User: What chemical problem does this site on bacterial muconolactone Delta-isomerase pose for a nanobody?

Target: MSALHEFLVNIEIHWPRDLGDETIRRLSVDERAMAAELGAAGRLVRMWRVPGRRENWGLWRARDATELHETLSTLPVWPYMRVTVHPLAEHPVDPERQSERAGNRESRA

Starting nanobody: QVQLQESGGGLVQAGGSLRLSCAVSGITIANSNMYWYRQAPGKQRELVAIINPGGRAYYADSAKGRFTISRDNTKNTVYLQMDNLKPEDTAVYYCNAMNPKGAYWGQGTQVTVSS

Computed backbone of the complex, before any changes:
Amino acid sequence: MSALHEFLVNIEIHWPRDLGDETIRRLSVDERAMAAELGAAGRLVRMWRVPGRRENWGLWRARDATELHETLSTLPVWPYMRVTVHPLAEHPVDPERQSERAGNRESRA
Amino acid sequence: QVQLQESGGGLVQAGGSLRLSCAVSGITIANSNMYWYRQAPGKQRELVAIINPGGRAYYADSAKGRFTISRDNTKNTVYLQMDNLKPEDTAVYYCNAMNPKGAYWGQGTQVTVSS
């Protein structure tokens, strides 16, 4: 079975000077729609904005680096992205894994 | 100079099929993302499909399962196969290439789907 791995991805956006506000707006709408689909599919887990910059960090899941690259390179904004990827491995003391092993007990009743 | 030229549009009955082509000159598409957009009368231009250099595709919900984007890098051409067409697919379809220097659009090809 294919396991998903996690990647911490930094994305800087570099718009060409003469791209045009309408093109940027349309790309932004399309990017948002695709990001929502990726989120629903469990592939884009979290995203944070870097304050004051056209830059974000995201926690992504993919089968491997090839699949991650294919996903990132189909994003509407891809031609204007500068991307840095940090593959992440499981850590035995990850609190989230320990919480999952103890079960998903619902809140107290 | 960069030119994108769409072709293959026309009038088709609902349920029918069309294959759009986009011939590109002035740049190679081999390392570019290629896009199809459409614009119906009175509506904003909307994304239909994207294909990356490796051939992986993304489809907007309105196109999923009915449309297939493809590329032929040796002919510097991108295609949109449209099956099971519906009246709401009536629009001008635009091919688009984007690279770090900018965005390049074709003039569009009309697709009209009659009920």

Model: The site mixes charged helical surfaces, bearing R26, D30, E37 and E70, with a largely nonpolar loop containing P76, P79 and Y80. A binder has to cover the nonpolar patches while replacing the hydrogen bonds that polar groups would otherwise make with water. Numbering runs sequentially along each chain, with no antibody scheme.

All structures and binding effects here are computed estimates, untested by experiment.

User: The nanobody's M98, in CDR3, packs against the target's L27, P79 and Y80. Is the M98R mutant predicted to bind worse than the starting design?

Model: Yes, far worse, and the model finds no reliable binding pose. Methionine suits these hydrophobic neighbors, whereas arginine would probably bury a charge with no partner.

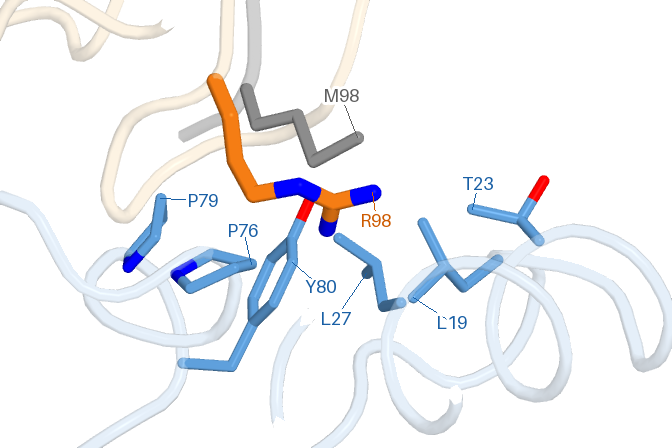
M98R overlaid on the earlier pose near target L27, P79 and Y80, with the old side chain gray, the new one orange and target residues blue. Each close-up shows one of several predicted models, with close polar atoms joined by dashes; the text follows the consensus of the predictions, so the two can differ.

User: K101, also in CDR3, only grazes the target's P16. Is K101R expected to be deleterious to binding?

Model: Yes, it is predicted to be strongly deleterious. The arginine makes no lasting contact with the target. The charge is conserved and the lysine touched very little, so the contacts don't explain the loss.

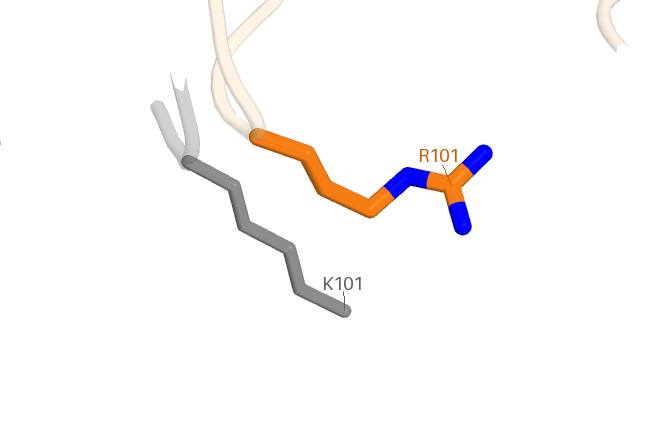
K101R, with no target residue close enough to draw.

User: In CDR1, Y35 rests on the target's P76 and hydrogen bonds to its backbone. Does Y35D strengthen or weaken the modeled complex?

Model: It weakens it greatly in the prediction, leaving no dependable pose. Aspartate lacks a ring to lay against proline and, when charged, cannot donate a hydrogen bond to a backbone carbonyl. Both of tyrosine's roles are likely lost.

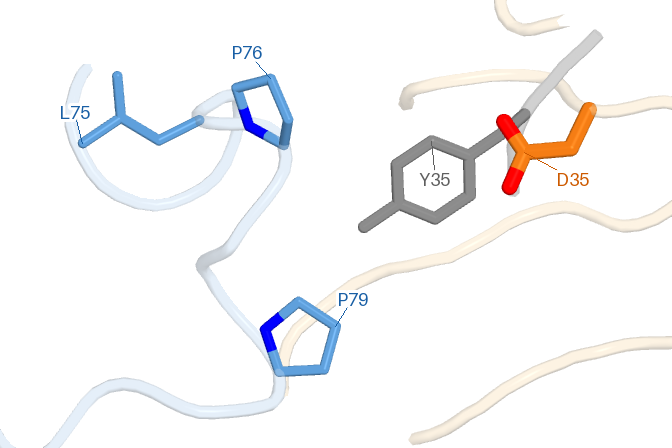
Y35D beside target L75, P76 and P79.

User: Y58, in CDR2, packs against the target's M34 and E37 and hydrogen bonds to E37. How does Y58R look for binding?

Model: Promising: predicted binding improves. R58 keeps the M34 contact but trades E37 for the target's T74, packing against it and hydrogen bonding to its side chain and to the backbones of T71 and T74. The nanobody's R45 also gains a backbone hydrogen bond with target R26.

Arginine's several donors probably suit the carbonyls available near the end of this helix; no salt bridge from R58 appears. This mutant becomes the best design so far, and Y58R is carried forward.

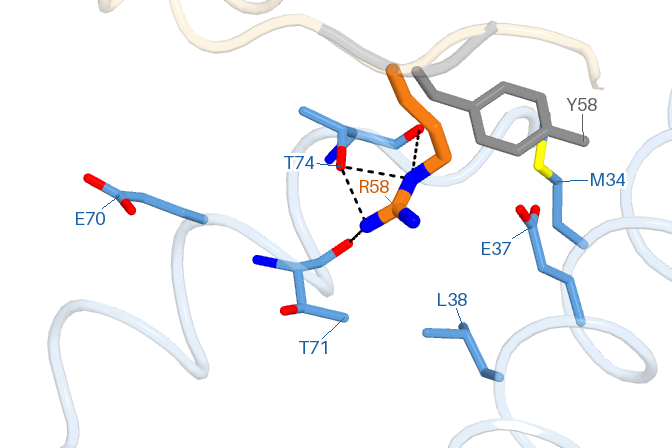
Y58R among target M34, E37, T71 and T74.

User: Take M98 again, against the target's L27, P79 and Y80. Characterize the effect of M98V on binding.

Model: Unfavorable: predicted binding suffers. Valine still touches P79 and Y80 but no longer reaches L27. The nanobody also loses the R45 hydrogen bond to target R26, the R58 bond to the T74 backbone, and a salt bridge from its K64 to target E37. Together with M98R, this suggests the position needs both length and nonpolar character.

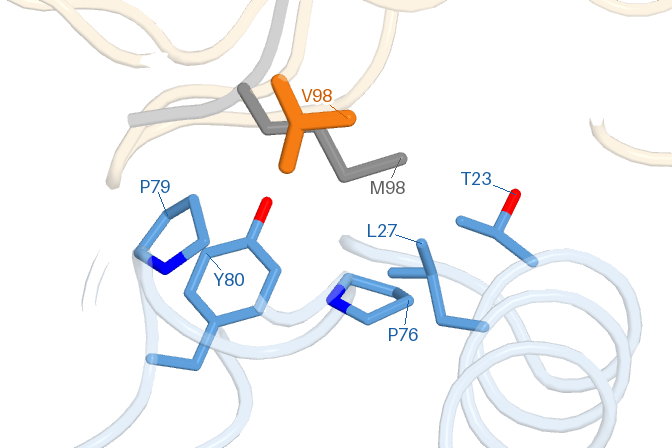
M98V near target L27, P79 and Y80.

User: Y59, in CDR2, just brushes the target's M34. Is the Y59R mutant worse at binding than the best design so far?

Model: No, they're predicted to be comparable. R59 has no persistent target contact, and the tyrosine probably contributed little to the interface. The mutation is not kept.

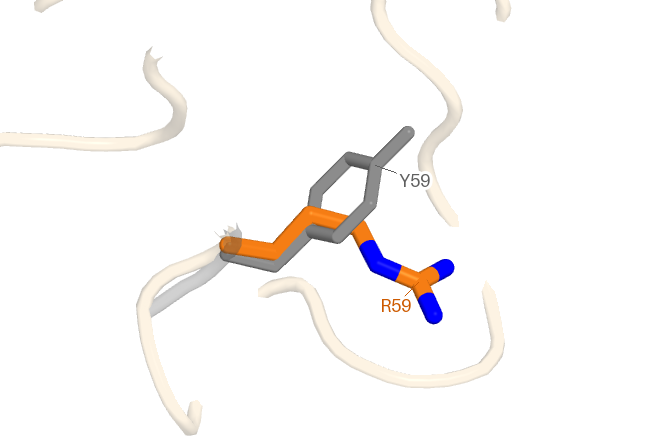
Y59R, with no target residue within drawing range.

User: N33, in CDR1, hydrogen bonds to the backbone of the target's S73 and packs against P79. Is N33Y deleterious to binding?

Model: Yes, severely so in the prediction. Tyrosine hydrogen bonds to the target's W78 and packs against W78 and P79, but the S73 bond disappears, and the nanobody's N52 stops packing against S73 and T74. The larger ring may disturb the close fit along that stretch, at a cost its new contacts cannot repay.

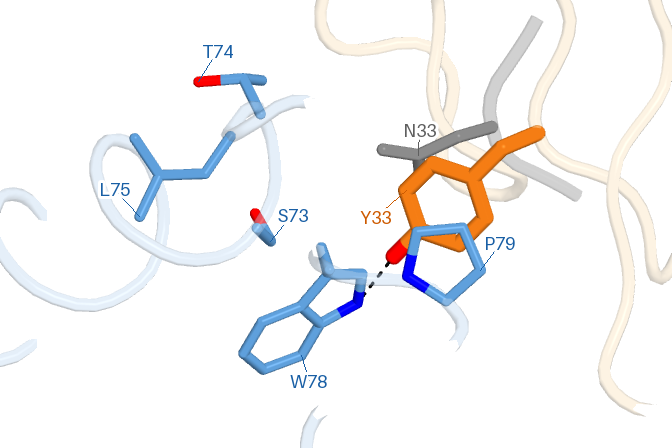
N33Y near target S73, T74, W78 and P79.

User: That N52, in CDR2, hydrogen bonds to the target's S73 and packs against S73 and T74. Does N52T strengthen or weaken the complex?

Model: It is predicted to weaken it sharply, with no convincing pose. Threonine is polar too, but it is shorter and branches near the backbone, so it probably cannot reproduce the amide's hydrogen bonding geometry.

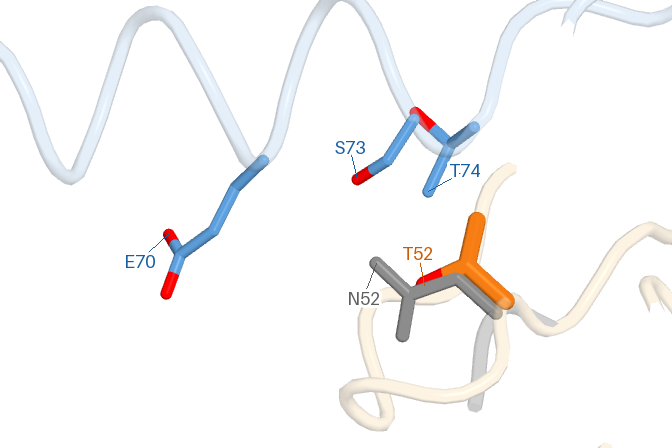
N52T superimposed on the earlier pose, beside target E70, S73 and T74.

User: N99, in CDR3, uses its backbone to hydrogen bond to the target's Y80. How does N99D look for binding?

Model: Unremarkable, with predicted binding about unchanged. D99 makes the same bond to Y80. Since that comes from the main chain, swapping an amide for a similarly sized carboxylate plausibly matters little. The design keeps N99.

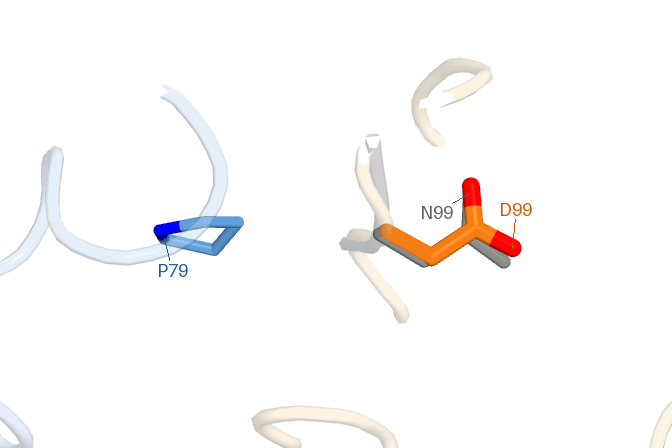
N99D near target P79.

User: I50, in CDR2, packs against the target's T74 and P76. Characterize the effect of I50H.

Model: Very unfavorable: predicted binding drops steeply, and no pose is well supported. Isoleucine offers a nonpolar surface to the threonine and the proline ring. A flat, polar imidazole probably fits that space poorly and is costly to remove from water.

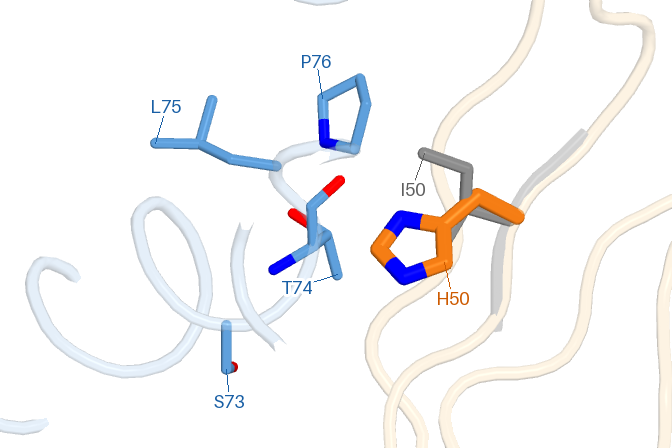
I50H placed on the earlier pose, near target T74, L75 and P76.

User: P100, in CDR3, lies only lightly against the target's P16, P79 and Y80. Is the P100L mutant worse at binding than the best design so far?

Model: Yes, it is predicted to be much worse. Leucine just skims P16 and P79, and the nanobody's R58 loses its hydrogen bonds to the backbones of target T71 and T74. Proline may hold CDR3 in a shape that seats the whole nanobody, though that is an inference.

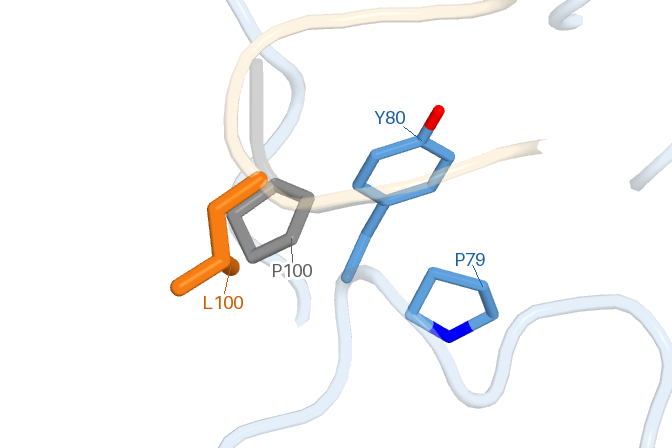
P100L beside target P79 and Y80.

User: At that same lightly touching proline, is P100Y deleterious to binding?

Model: Yes, heavily deleterious by the model's estimate. Tyrosine makes only glancing contact with the target's P16 and Y80, and the bond between nanobody R45 and target R26 is lost. Neither larger side chain gains real packing, which fits the idea that proline matters for its backbone restraint.

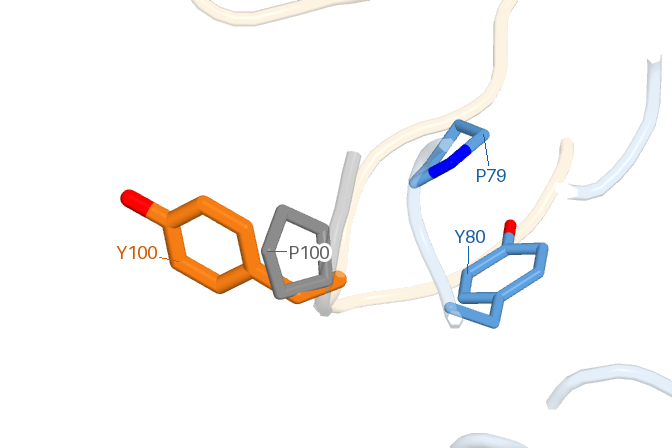
P100Y beside target P79 and Y80.

User: Back at N52, which hydrogen bonds to the target's S73 and touches T74, does N52Y strengthen or weaken the complex?

Model: It greatly weakens the predicted complex, and the model cannot settle on a pose. Tyrosine is probably too bulky here. Both it and threonine carry a hydroxyl, so hydrogen bonding ability alone seems insufficient without asparagine's size and shape.

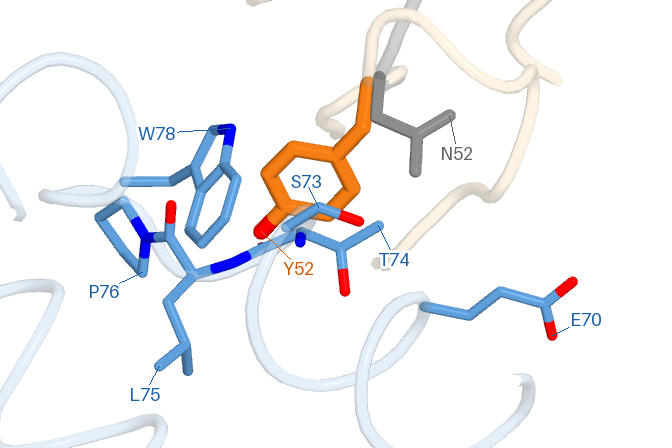
N52Y overlaid on the earlier pose, near target E70, S73, T74 and W78.

User: Y35 supplies packing and a hydrogen bond at the target's P76. How does Y35W look for binding?

Model: Poor; predicted binding deteriorates badly. Tryptophan packs against P76 and P79 but makes no hydrogen bond to the P76 backbone. The nanobody's Y37 also loses its packing on target R26, and R58 its bonds to the T71 and T74 backbones. The broader ring may shift the interface while lacking a suitably placed donor.

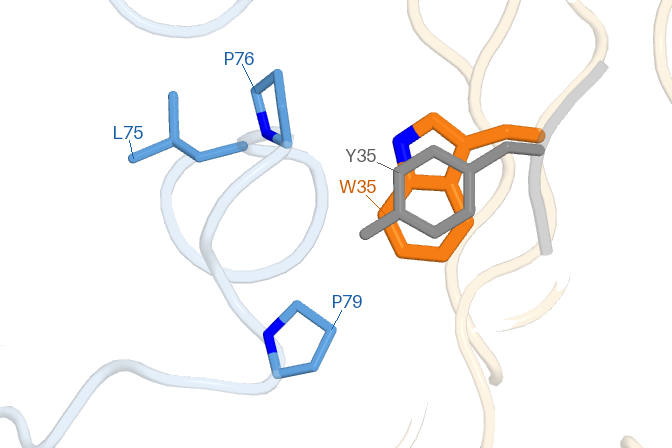
Y35W near target L75, P76 and P79.

User: Characterize the effect of Y35H, which puts a smaller ring at that P76 contact.

Model: Unfavorable: predicted binding suffers, though less than with tryptophan. Histidine holds no consistent target contact. The nanobody's Y37 gains packing against target D30, while R58 loses its bond to the T74 backbone. All three replacements suggest that tyrosine's value lies in combining a ring with a hydroxyl at the distance P76 requires.

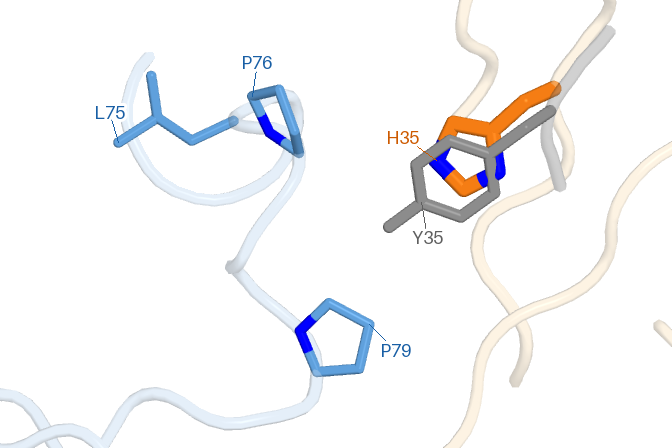
Y35H near target L75, P76 and P79.

User: Returning to I50, against the target's T74 and P76, is the I50Q mutant worse at binding than the best design so far?

Model: Yes, far worse in the prediction, with no trustworthy pose. Glutamine is flexible, so histidine's rigidity is unlikely to be the whole problem. Both put polar atoms where the target seems to favor hydrocarbon.

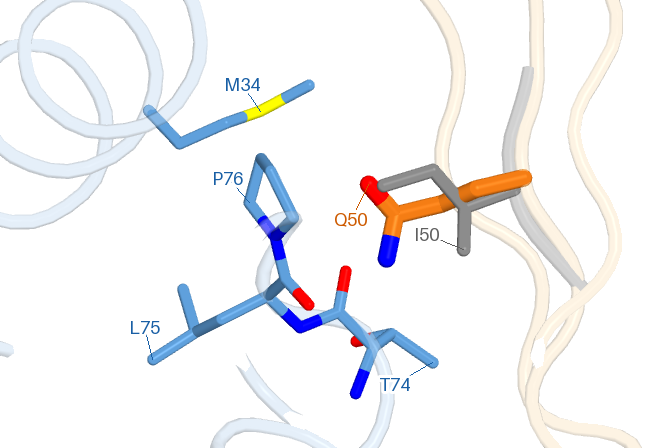
I50Q superimposed on the earlier pose, near target M34, T74 and P76.

User: Is I50Y, at the same contact with T74 and P76, deleterious to binding?

Model: Yes, the computed penalty is large, and again no reliable pose emerges. Tyrosine has ample nonpolar surface but is much longer and ends in a hydroxyl. The three substitutions point to a snug space suited to a compact aliphatic side chain.

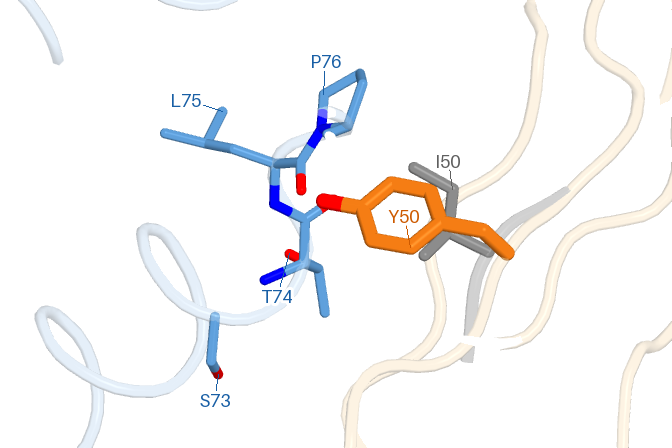
I50Y placed on the earlier pose, near target S73, T74 and P76.

User: R56, in CDR2, packs against the target's E70 and forms a salt bridge with it. Does R56F strengthen or weaken the complex?

Model: It does neither, according to the prediction. Phenylalanine gives up the salt bridge but packs against E70 and T74. Elsewhere, the nanobody's Y37 gains packing on target D30, while the R45 bond to R26 and the R58 bond to the T74 backbone go. New packing may offset those losses. R56 stays.

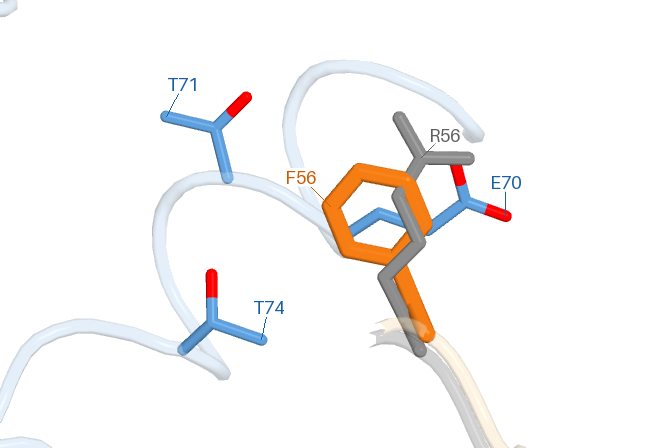
R56F beside target E70, T71 and T74.

User: G102, in CDR3, makes a backbone hydrogen bond to the target's Y80. How does G102S look for binding?

Model: Promising: predicted binding improves. S102 keeps that backbone bond and adds no clear contact, so the contacts alone don't account for the gain. Serine is less flexible than glycine and may help hold the loop in its bound shape. This becomes the best design so far, with G102S retained.

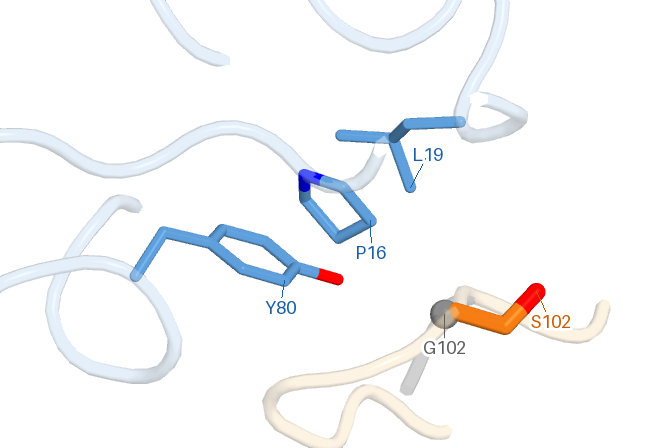
G102S near target P16, L19 and Y80.

User: Which design is best overall?

Model: The Y58R/G102S mutant. It is predicted to bind better than the starting nanobody, with moderate confidence in the modeled interface.

Final nanobody: QVQLQESGGGLVQAGGSLRLSCAVSGITIANSNMYWYRQAPGKQRELVAIINPGGRARYADSAKGRFTISRDNTKNTVYLQMDNLKPEDTAVYYCNAMNPKSAYWGQGTQVTVSS

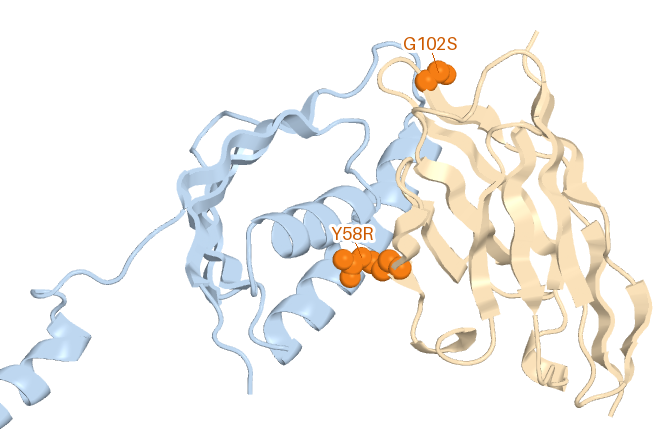
The whole final complex, with the target pale blue, the nanobody pale orange and the side chains changed by Y58R/G102S as orange spheres.

User: What does this target want from a binder?

Model: The predictions favor a close fit along the target's T71 to Y80 stretch, with hydrogen bonds to its backbone. On the nanobody, that means small amides at N33 and N52 for S73, tyrosine at 35 for P76, and arginine at 58 for T71 and T74. The nonpolar contacts favor compact I50 against P76 and long, uncharged M98 across L27, P79 and Y80.

In CDR3, the models prefer proline at 100, lysine at 101 and serine at 102, with the backbones of 99 and 102 bonding to target Y80. Framework residues Y37, R45, L47 and W105 cover the target's R26 and D30, though no mutant tests them. Positions 56, 59 and 99 each tolerate the one substitution tried.

The predictions argue against burying charged or polar groups at 50 and 98, shortening 98, adding bulky rings at 33, 50 or 52, and replacing Y35 or P100. Similar chemistry is no guarantee, since even N52T and K101R carry large predicted penalties.